# A minibinder interface with a Clostridiales eL8/eL30/eS12/Gadd45 domain protein

The starting design was an 81-residue minibinder that laid two helices against its target, a ribosomal protein eL8/eL30/eS12/Gadd45 domain-containing protein from a Clostridiales bacterium. Every structure and binding effect described here was predicted by computation, not measured.

Target sequence: MSEKVSGLLGLAFKAGHLVPGLEMGLKLIREGKAALAVLDQNAGANTQKKVKDACNHYQVQVMLLDAGILGLACGRPGMAAGAIRPGGFAEALRKLATHPKQ

Starting design: HNSRRKSREELEEELETIMELMESLSRKARELERRMEARGEGGEDSEDDREQMEEIRRELAALAIFKREALEALREAEAAQ

Predicted structure:
């Protein structure tokens, strides 16, 4: 799944394209500035519902990540959610979400 | 501890990912250039194409910096044997 995804998320974070955090991610989604939302699979039910509802309303794709990958990419253990700006990083990640390997 | 610097393997993986992204974006830039030439002179569509090209150039510039940093770190890691 996931060495490629983890690497891409780290580069996206360095480039300023990954915006970590539930509240900051939701803000980006609502403003039309997110191409992709990311969600830790162990995120609490309320967090998952908030992200999925916003993404459904604003027509943003959600990518579910293996536990801990988002936190590792942004240096914040336990980070549950975030969003990614439009561009090459989001497109590359979206392709991996469409054709996941285990 | 993970501490201070990336391993050689980590830097090589990072470099590979950077280069794949740069190749993908360069391909997009070439496709966009072809569309701009096929359309010829234009109005607002030409301005949108220029904006998209500028965005691609900014992304490529950031990746070029990351590539240079990764290459420098690899040379330092190899020299420190």
């Amino acid at each position: 799944m996931s060495e490629k995804v983890s690497g891409l998320l780290g580069l996206a974070f360095k480039a300023g394209h990954l915006v970590p955090g539930l509240e900051m991610g939701l803000k980006l989604i609502r403003e039309g500035k997110a191409a992709l939302a990311v969600l830790d699979q162990n995120a609490g039910a309320n967090t998952q519902k908030k992200v999925k509802d916003a993404c459904n309303h604003y027509q943003v794709q959600v990518m579910l990540l293996d536990a801990g990958i988002l936190g590792l990419a942004c240096g914040r253990p336990g980070m549950a959610a975030g969003a990614i700006r439009p561009g090459g990083f989001a497109e590359a990640l979206r392709k991996l979400a469409t054709h996941p390997k285990q | 501890h993970n501490s201070r610097r990336k391993s050689r393997e980590e830097l090589e993986e990072e470099l590979e990912t950077i280069m794949e992204l740069m190749e993908s974006l360069s391909r997009k830039a070439r496709e966009l250039e072809r569309r701009m030439e096929a359309r010829g002179e234009g109005g607002e569509d030409s301005e949108d194409d220029r904006e998209q090209m500028e965005e691609i150039r900014r992304e490529l510039a950031a990746l070029a910096i990351f590539k240079r940093e990764a290459l420098e770190a690899l040379r330092e890691a190899e020299a420190a044997q």

On binder helix 1, T17, I18 and L21 covered a nonpolar patch formed by target L8, L11 and F89. To either side, binder E20 and K28 made salt bridges with target K4 and E91, respectively, while binder E13 lay near the like-charged target E3. On helix 2, E59 rested on target H17, L63 on target F89, and F66 on target L11, K14 and A15.

## The nonpolar centre and its flanks

The first variant, E59F/F66Y, altered the two helix 2 residues that met target H17 and the target L11/K14/A15 patch. In the prediction it looked like a worse binder than the starting design. It could not be placed reliably on the target, and the loss could not be assigned to either mutation alone.

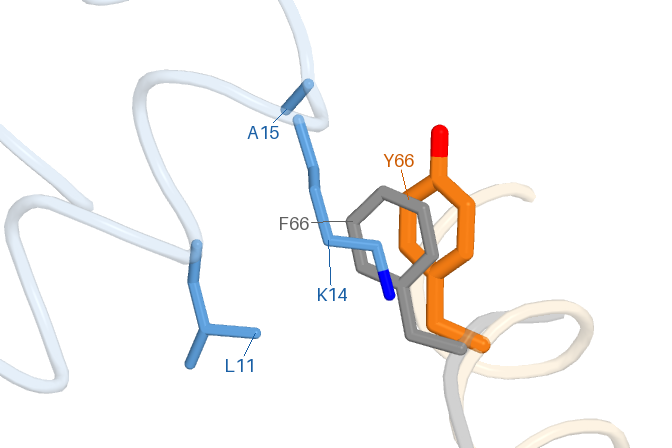
F66Y overlaid on the earlier design's pose, with the old side chain in gray, the new one in orange, and target L11, K14 and A15 in blue. Throughout, dashed lines are the polar contacts of just the one model drawn; the text goes by what most predictions agree on, which may be fewer bonds.

K28Y/F66W replaced the lysine paired with target E91 and enlarged the ring lying on target L11, K14 and A15. The predicted effect on binding was negative. No dependable binding geometry emerged, and the lost charge pair, the bulkier indole or both may have been responsible.

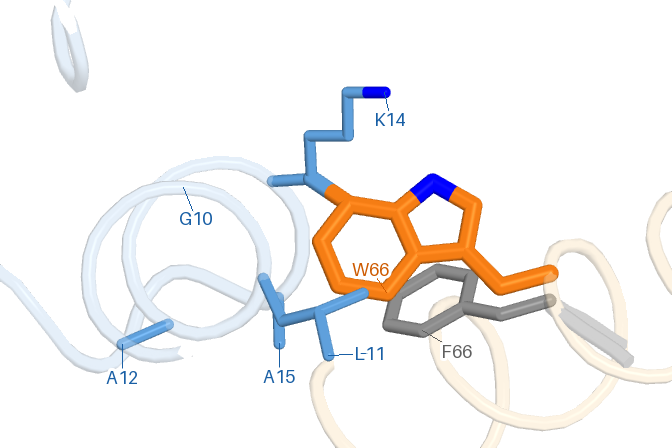
F66W with target G10, L11, A12, K14 and A15.

L21K put a lysine in place of the helix 1 leucine that contacted target L8 and F89. Upon this mutation, the complex was predicted to form less readily, and its arrangement became uncertain. A charged amine between two hydrophobic side chains would probably give up its surrounding water without finding a partner.

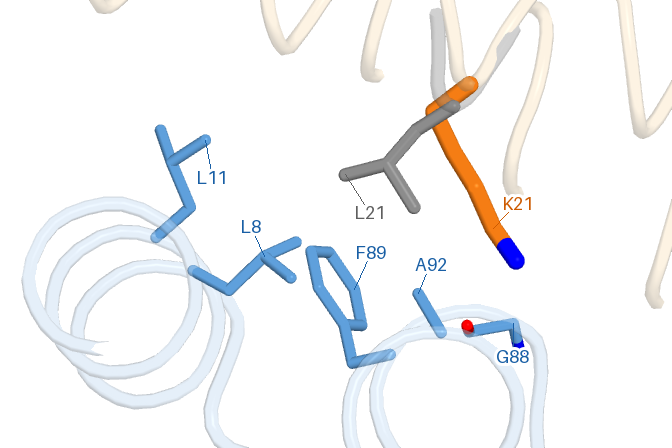
L21K overlaid on the earlier pose, with target L8, L11, F89 and A92.

F66Y, on its own, added a hydroxyl to the ring that covered target L11, K14 and A15. The modelled variant looked like a worse binder than the starting design and had no well-defined position on the target. This largely nonpolar patch may have offered the hydroxyl neither room nor a hydrogen bond.

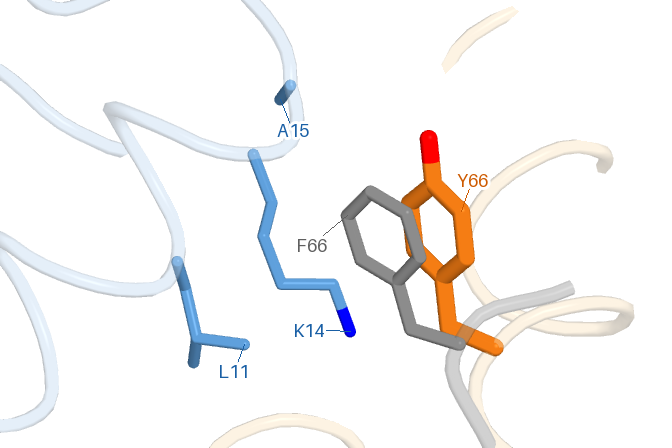
F66Y overlaid on the earlier pose, with target L11, K14 and A15.

## The rim of the interface

E55I changed a helix 2 glutamate that had no persistent contact with the target. Its computed effect on binding was positive, and the mutation was carried forward in the best design so far. I55 only grazed target H17 and P86, so direct packing explained little. A nonpolar side chain may have suited those two rings, or removing a charge may have eased repulsion along the acidic binder helix.

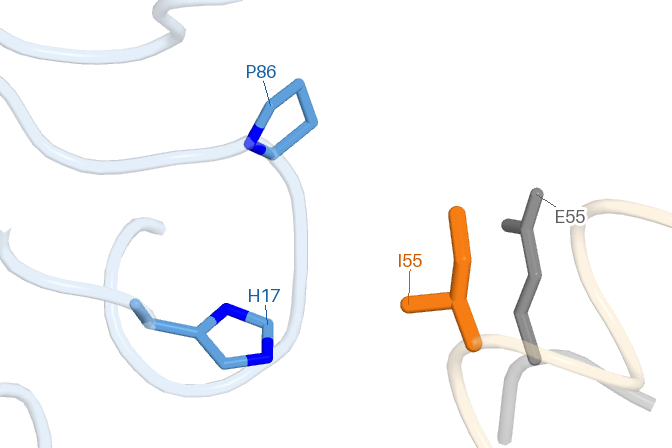
E55I with target H17 and P86.

E20D shortened the helix 1 side chain that formed a salt bridge with target K4. The complex was predicted to form about as readily as before, and the mutation was not kept. D20 made no lasting contact with the target, which suggested that this salt bridge had contributed little, as is common for ion pairs exposed to water.

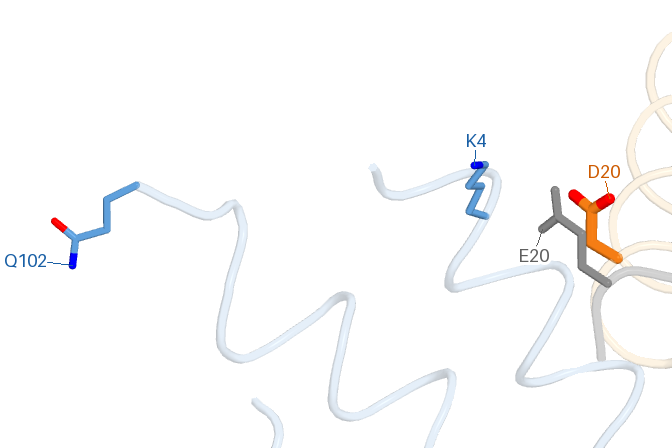
E20D with target K4 and Q102.

L25K introduced a charge at a helix 1 leucine that only brushed target G88. In the prediction, the variant looked like a far worse binder than the best design so far, with no reliable placement. So light a contact did not account for so large a loss. The leucine may have sheltered the adjacent nonpolar centre or helped hold the binder's helices together.

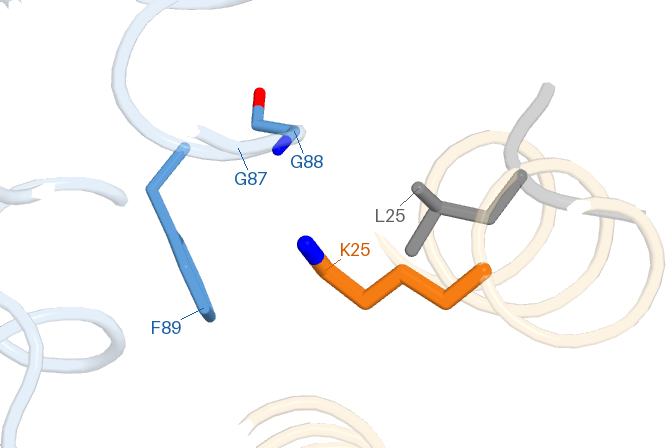
L25K with target G87, G88 and F89.

## The helix 2 face and its neighbours

In the design carrying I55, binder E59 lay against target H17, G87 and F89 and formed a hydrogen bond with the backbone of target G88. E59F exchanged this glutamate for an aromatic residue. The predicted effect on binding was strongly negative, and no convincing complex was obtained. A phenyl ring could not replace the carboxylate's hydrogen bond and may also have crowded the target loop.

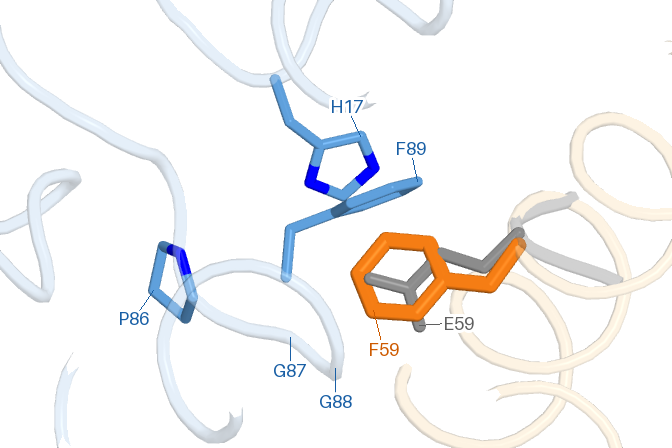
E59F overlaid on the earlier pose, with target H17 and P86 through F89.

F66Y was next made in the I55 background, again altering the ring on target L11, K14 and A15. Upon this mutation, the complex was predicted to form far less readily, and the binder's position was unresolved. The change at position 55 had evidently not made the patch any more accepting of a hydroxyl.

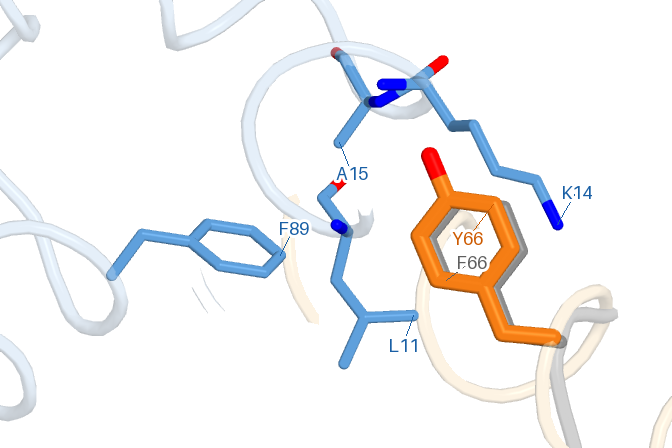
F66Y overlaid on the earlier pose, with target L11, K14, A15 and F89.

K28H/L63I changed both the salt-bridge partner of target E91 and a leucine resting on target F89. The modelled variant looked like a much worse binder than the best design so far and yielded no trustworthy contacts. Histidine is shorter than lysine and mostly uncharged, while isoleucine branches closer to the backbone than leucine. Either difference could have mattered.

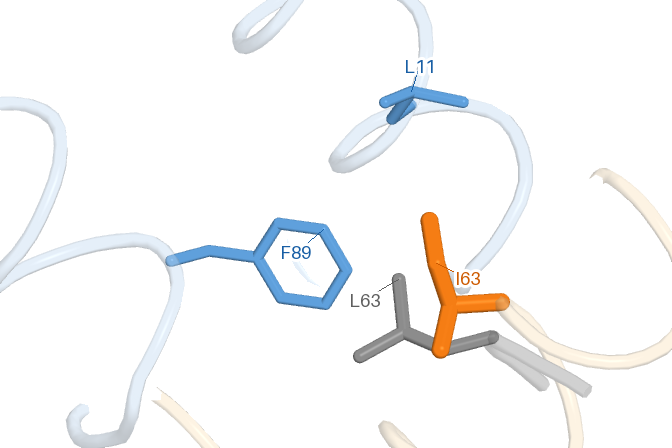
L63I with target L11 and F89.

L25I/F66Y combined a reshaped aliphatic side chain beside target G88 with a tyrosine at the position covering target L11, K14 and A15. The computed effect on binding was strongly negative, with no settled geometry. F66Y alone had already caused a large loss, so the variant revealed little about I25.

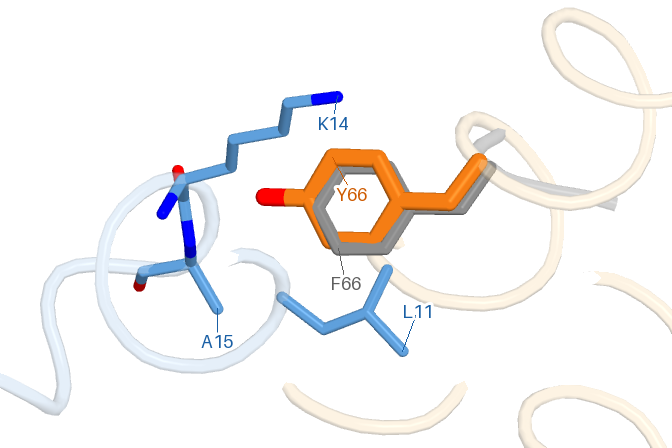
F66Y with target L11, K14 and A15.

E59R reversed the charge of the residue that touched target H17, G87 and F89 and bonded to the G88 backbone. The complex was predicted to form far less readily and could not be modelled with confidence. Arginine donates hydrogen bonds where glutamate accepts them, so it was probably mismatched to this site in chemistry as well as length.

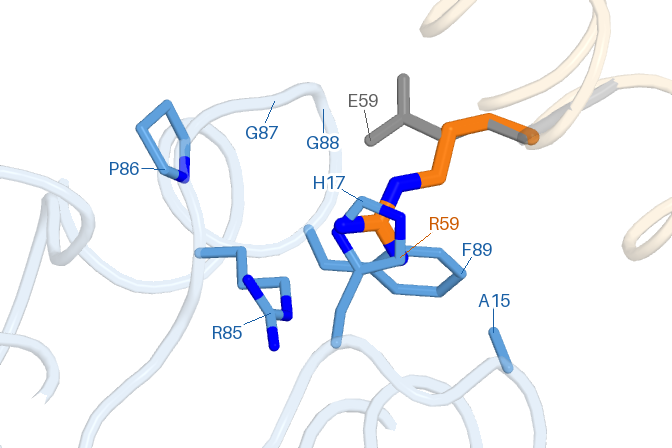
E59R overlaid on the earlier pose, with target A15, H17 and R85 through F89.

F66M replaced the ring on target L11, K14 and A15 with a flexible nonpolar chain. In the prediction, this variant looked like a worse binder than the best design so far. M66 still reached target K14 and A15 but no longer L11. Elsewhere, binder E14 gained a salt bridge with target K14, binder T17 contacted target L11, and binder E10 was no longer close to the like-charged target E3. These changes did not compensate, suggesting that the patch favored phenylalanine's shape as well as its hydrophobicity.

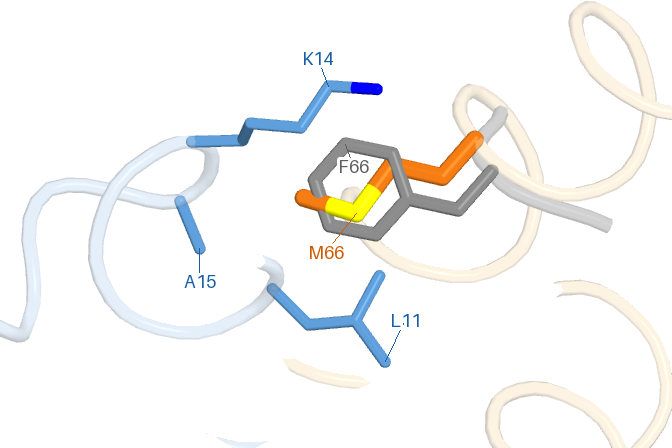
F66M with target L11, K14 and A15.

E59T placed a short, neutral, polar residue where glutamate had reached target H17 and G87 through F89. The predicted effect on binding was strongly negative, and the binder had no clear placement. Excess bulk was an unlikely cause here, and the loss of the carboxylate was a more plausible one.

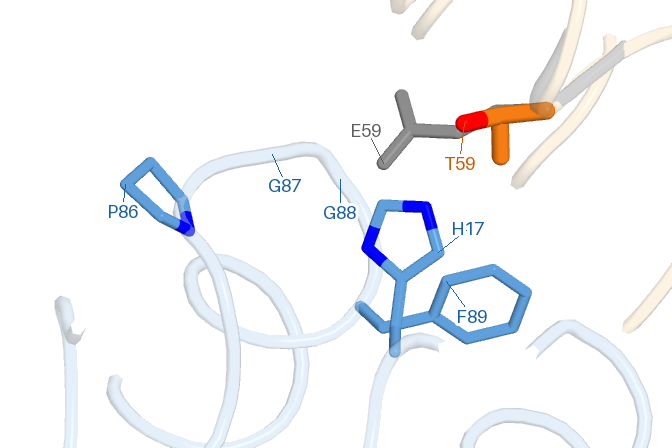
E59T overlaid on the earlier pose, with target H17 and P86 through F89.

E59L/L63I altered the same glutamate together with the leucine one helical turn away, both of which contacted target F89. Upon these mutations, the complex was predicted to form much less readily, with no dependable structure. The result was consistent with a need for the carboxylate, although a contribution from L63I could not be excluded.

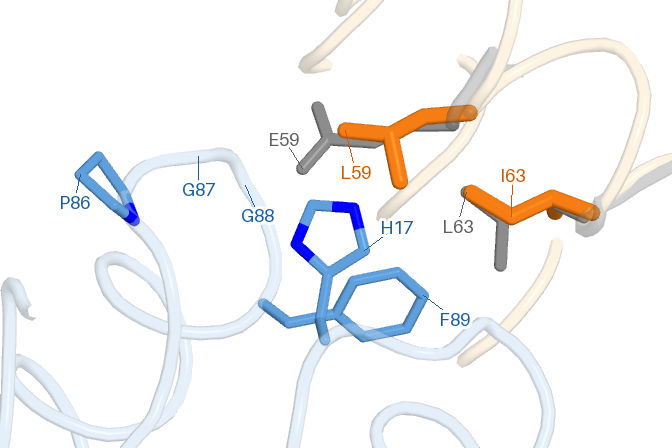
E59L/L63I overlaid on the earlier pose, with target H17 and P86 through F89.

## The binder's N-terminal region and the target H17 site

H1N/T17L changed the binder's first residue, which had no regular target contact, and a helix 1 threonine that touched target L8 in the best design so far. The modelled variant looked like a better binder, and both mutations were carried forward alongside I55. N1 remained unengaged, whereas L17 lay across target G7, L8 and L11. Leucine probably filled the space over the glycine more fully, and it also favors helices more than threonine does, but the two mutations were not tested separately.

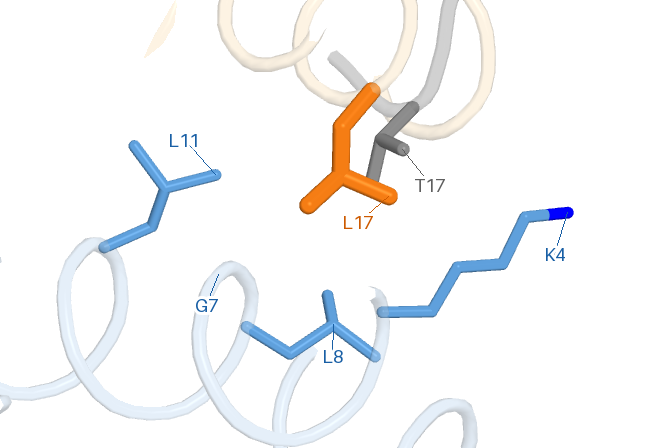
T17L with target K4, G7, L8 and L11.

K6L replaced a lysine in the binder's N-terminal loop that had no sustained contact with the target. The computed effect on binding was strongly negative. L6 did not engage the target either, and the only contact gained was between binder L21 and target L8. The contacts did not explain this result.

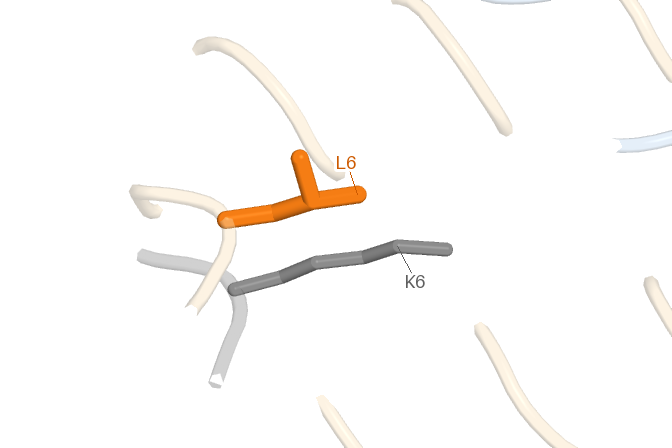
K6L, with no target residue near enough to be drawn.

E13I/E59D changed two glutamates. Binder E13 by then had no consistent target contact, while E59 lay against target H17, G87 and F89 and bonded to the G88 backbone. Upon these mutations, the complex was predicted to form far more readily, and both were kept. I13 rested against target E3 and K4, and D59 formed a hydrogen bond with target H17 while contacting both H17 and F89. The salt bridge to target K4 passed from binder E20 to E16, and binder L21 gained contact with target L8.

Isoleucine may have helped by replacing a negative charge near target E3 with nonpolar packing. Aspartate, unlike the other replacements at position 59, preserved the carboxylate, and its shorter reach may have suited target H17. Neither mutation was made alone, so the gain could be credited only to the pair.

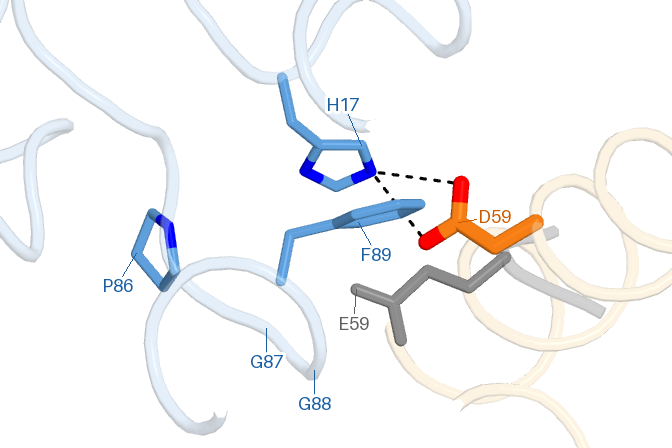
E59D with target H17 and P86 through F89.

## The assembled interface

The best design overall carried H1N/E13I/T17L/E55I/E59D. It was predicted to bind far better than the starting design, and its interface was modelled with confidence.

Final design: NNSRRKSREELEIELELIMELMESLSRKARELERRMEARGEGGEDSEDDREQMEIIRRDLAALAIFKREALEALREAEAAQ

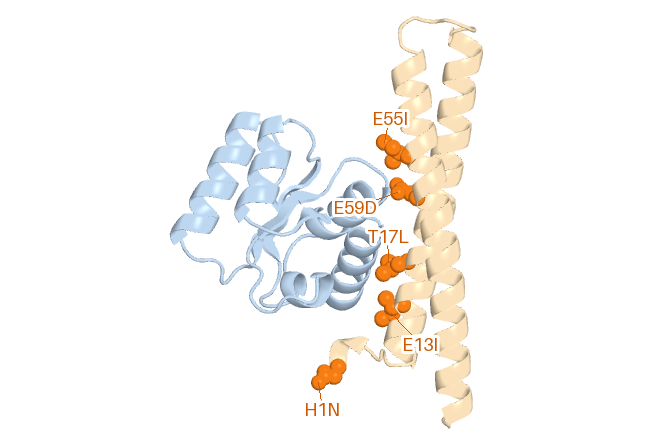
The whole final complex, with the target in pale blue, the binder in pale orange, and side chains that differ from the start as orange spheres.

## What the target favored in a binder

The predictions favored a continuous nonpolar stripe on binder helix 1, with I13 on target E3 and K4, L17 on target K4, G7 and L8, I18 on target L11, and L21 on target L8 and F89. Helix 2 completed this surface with L63 on target F89 and F66 on target L11, K14 and A15. Phenylalanine was preferred at position 66 over tyrosine and methionine, and the one variant containing tryptophan also lost ground.

Near target H17, the predictions favored an acidic residue at binder position 59, aspartate in the best design, and isoleucine over glutamate at position 55. Binder E16, K28 and E69 bordered the interface with salt bridges to target K4, E91 and K14, respectively, although the earlier bridge from E20 had appeared dispensable.

The predictions argued against lysine at binder positions 21 and 25, removal of the carboxylate at 59, and leucine in place of K6, even though that loop residue had no target partner. Replacements of K28 and L63 occurred only in unfavorable double mutants, so the case for retaining each was suggestive but unproven.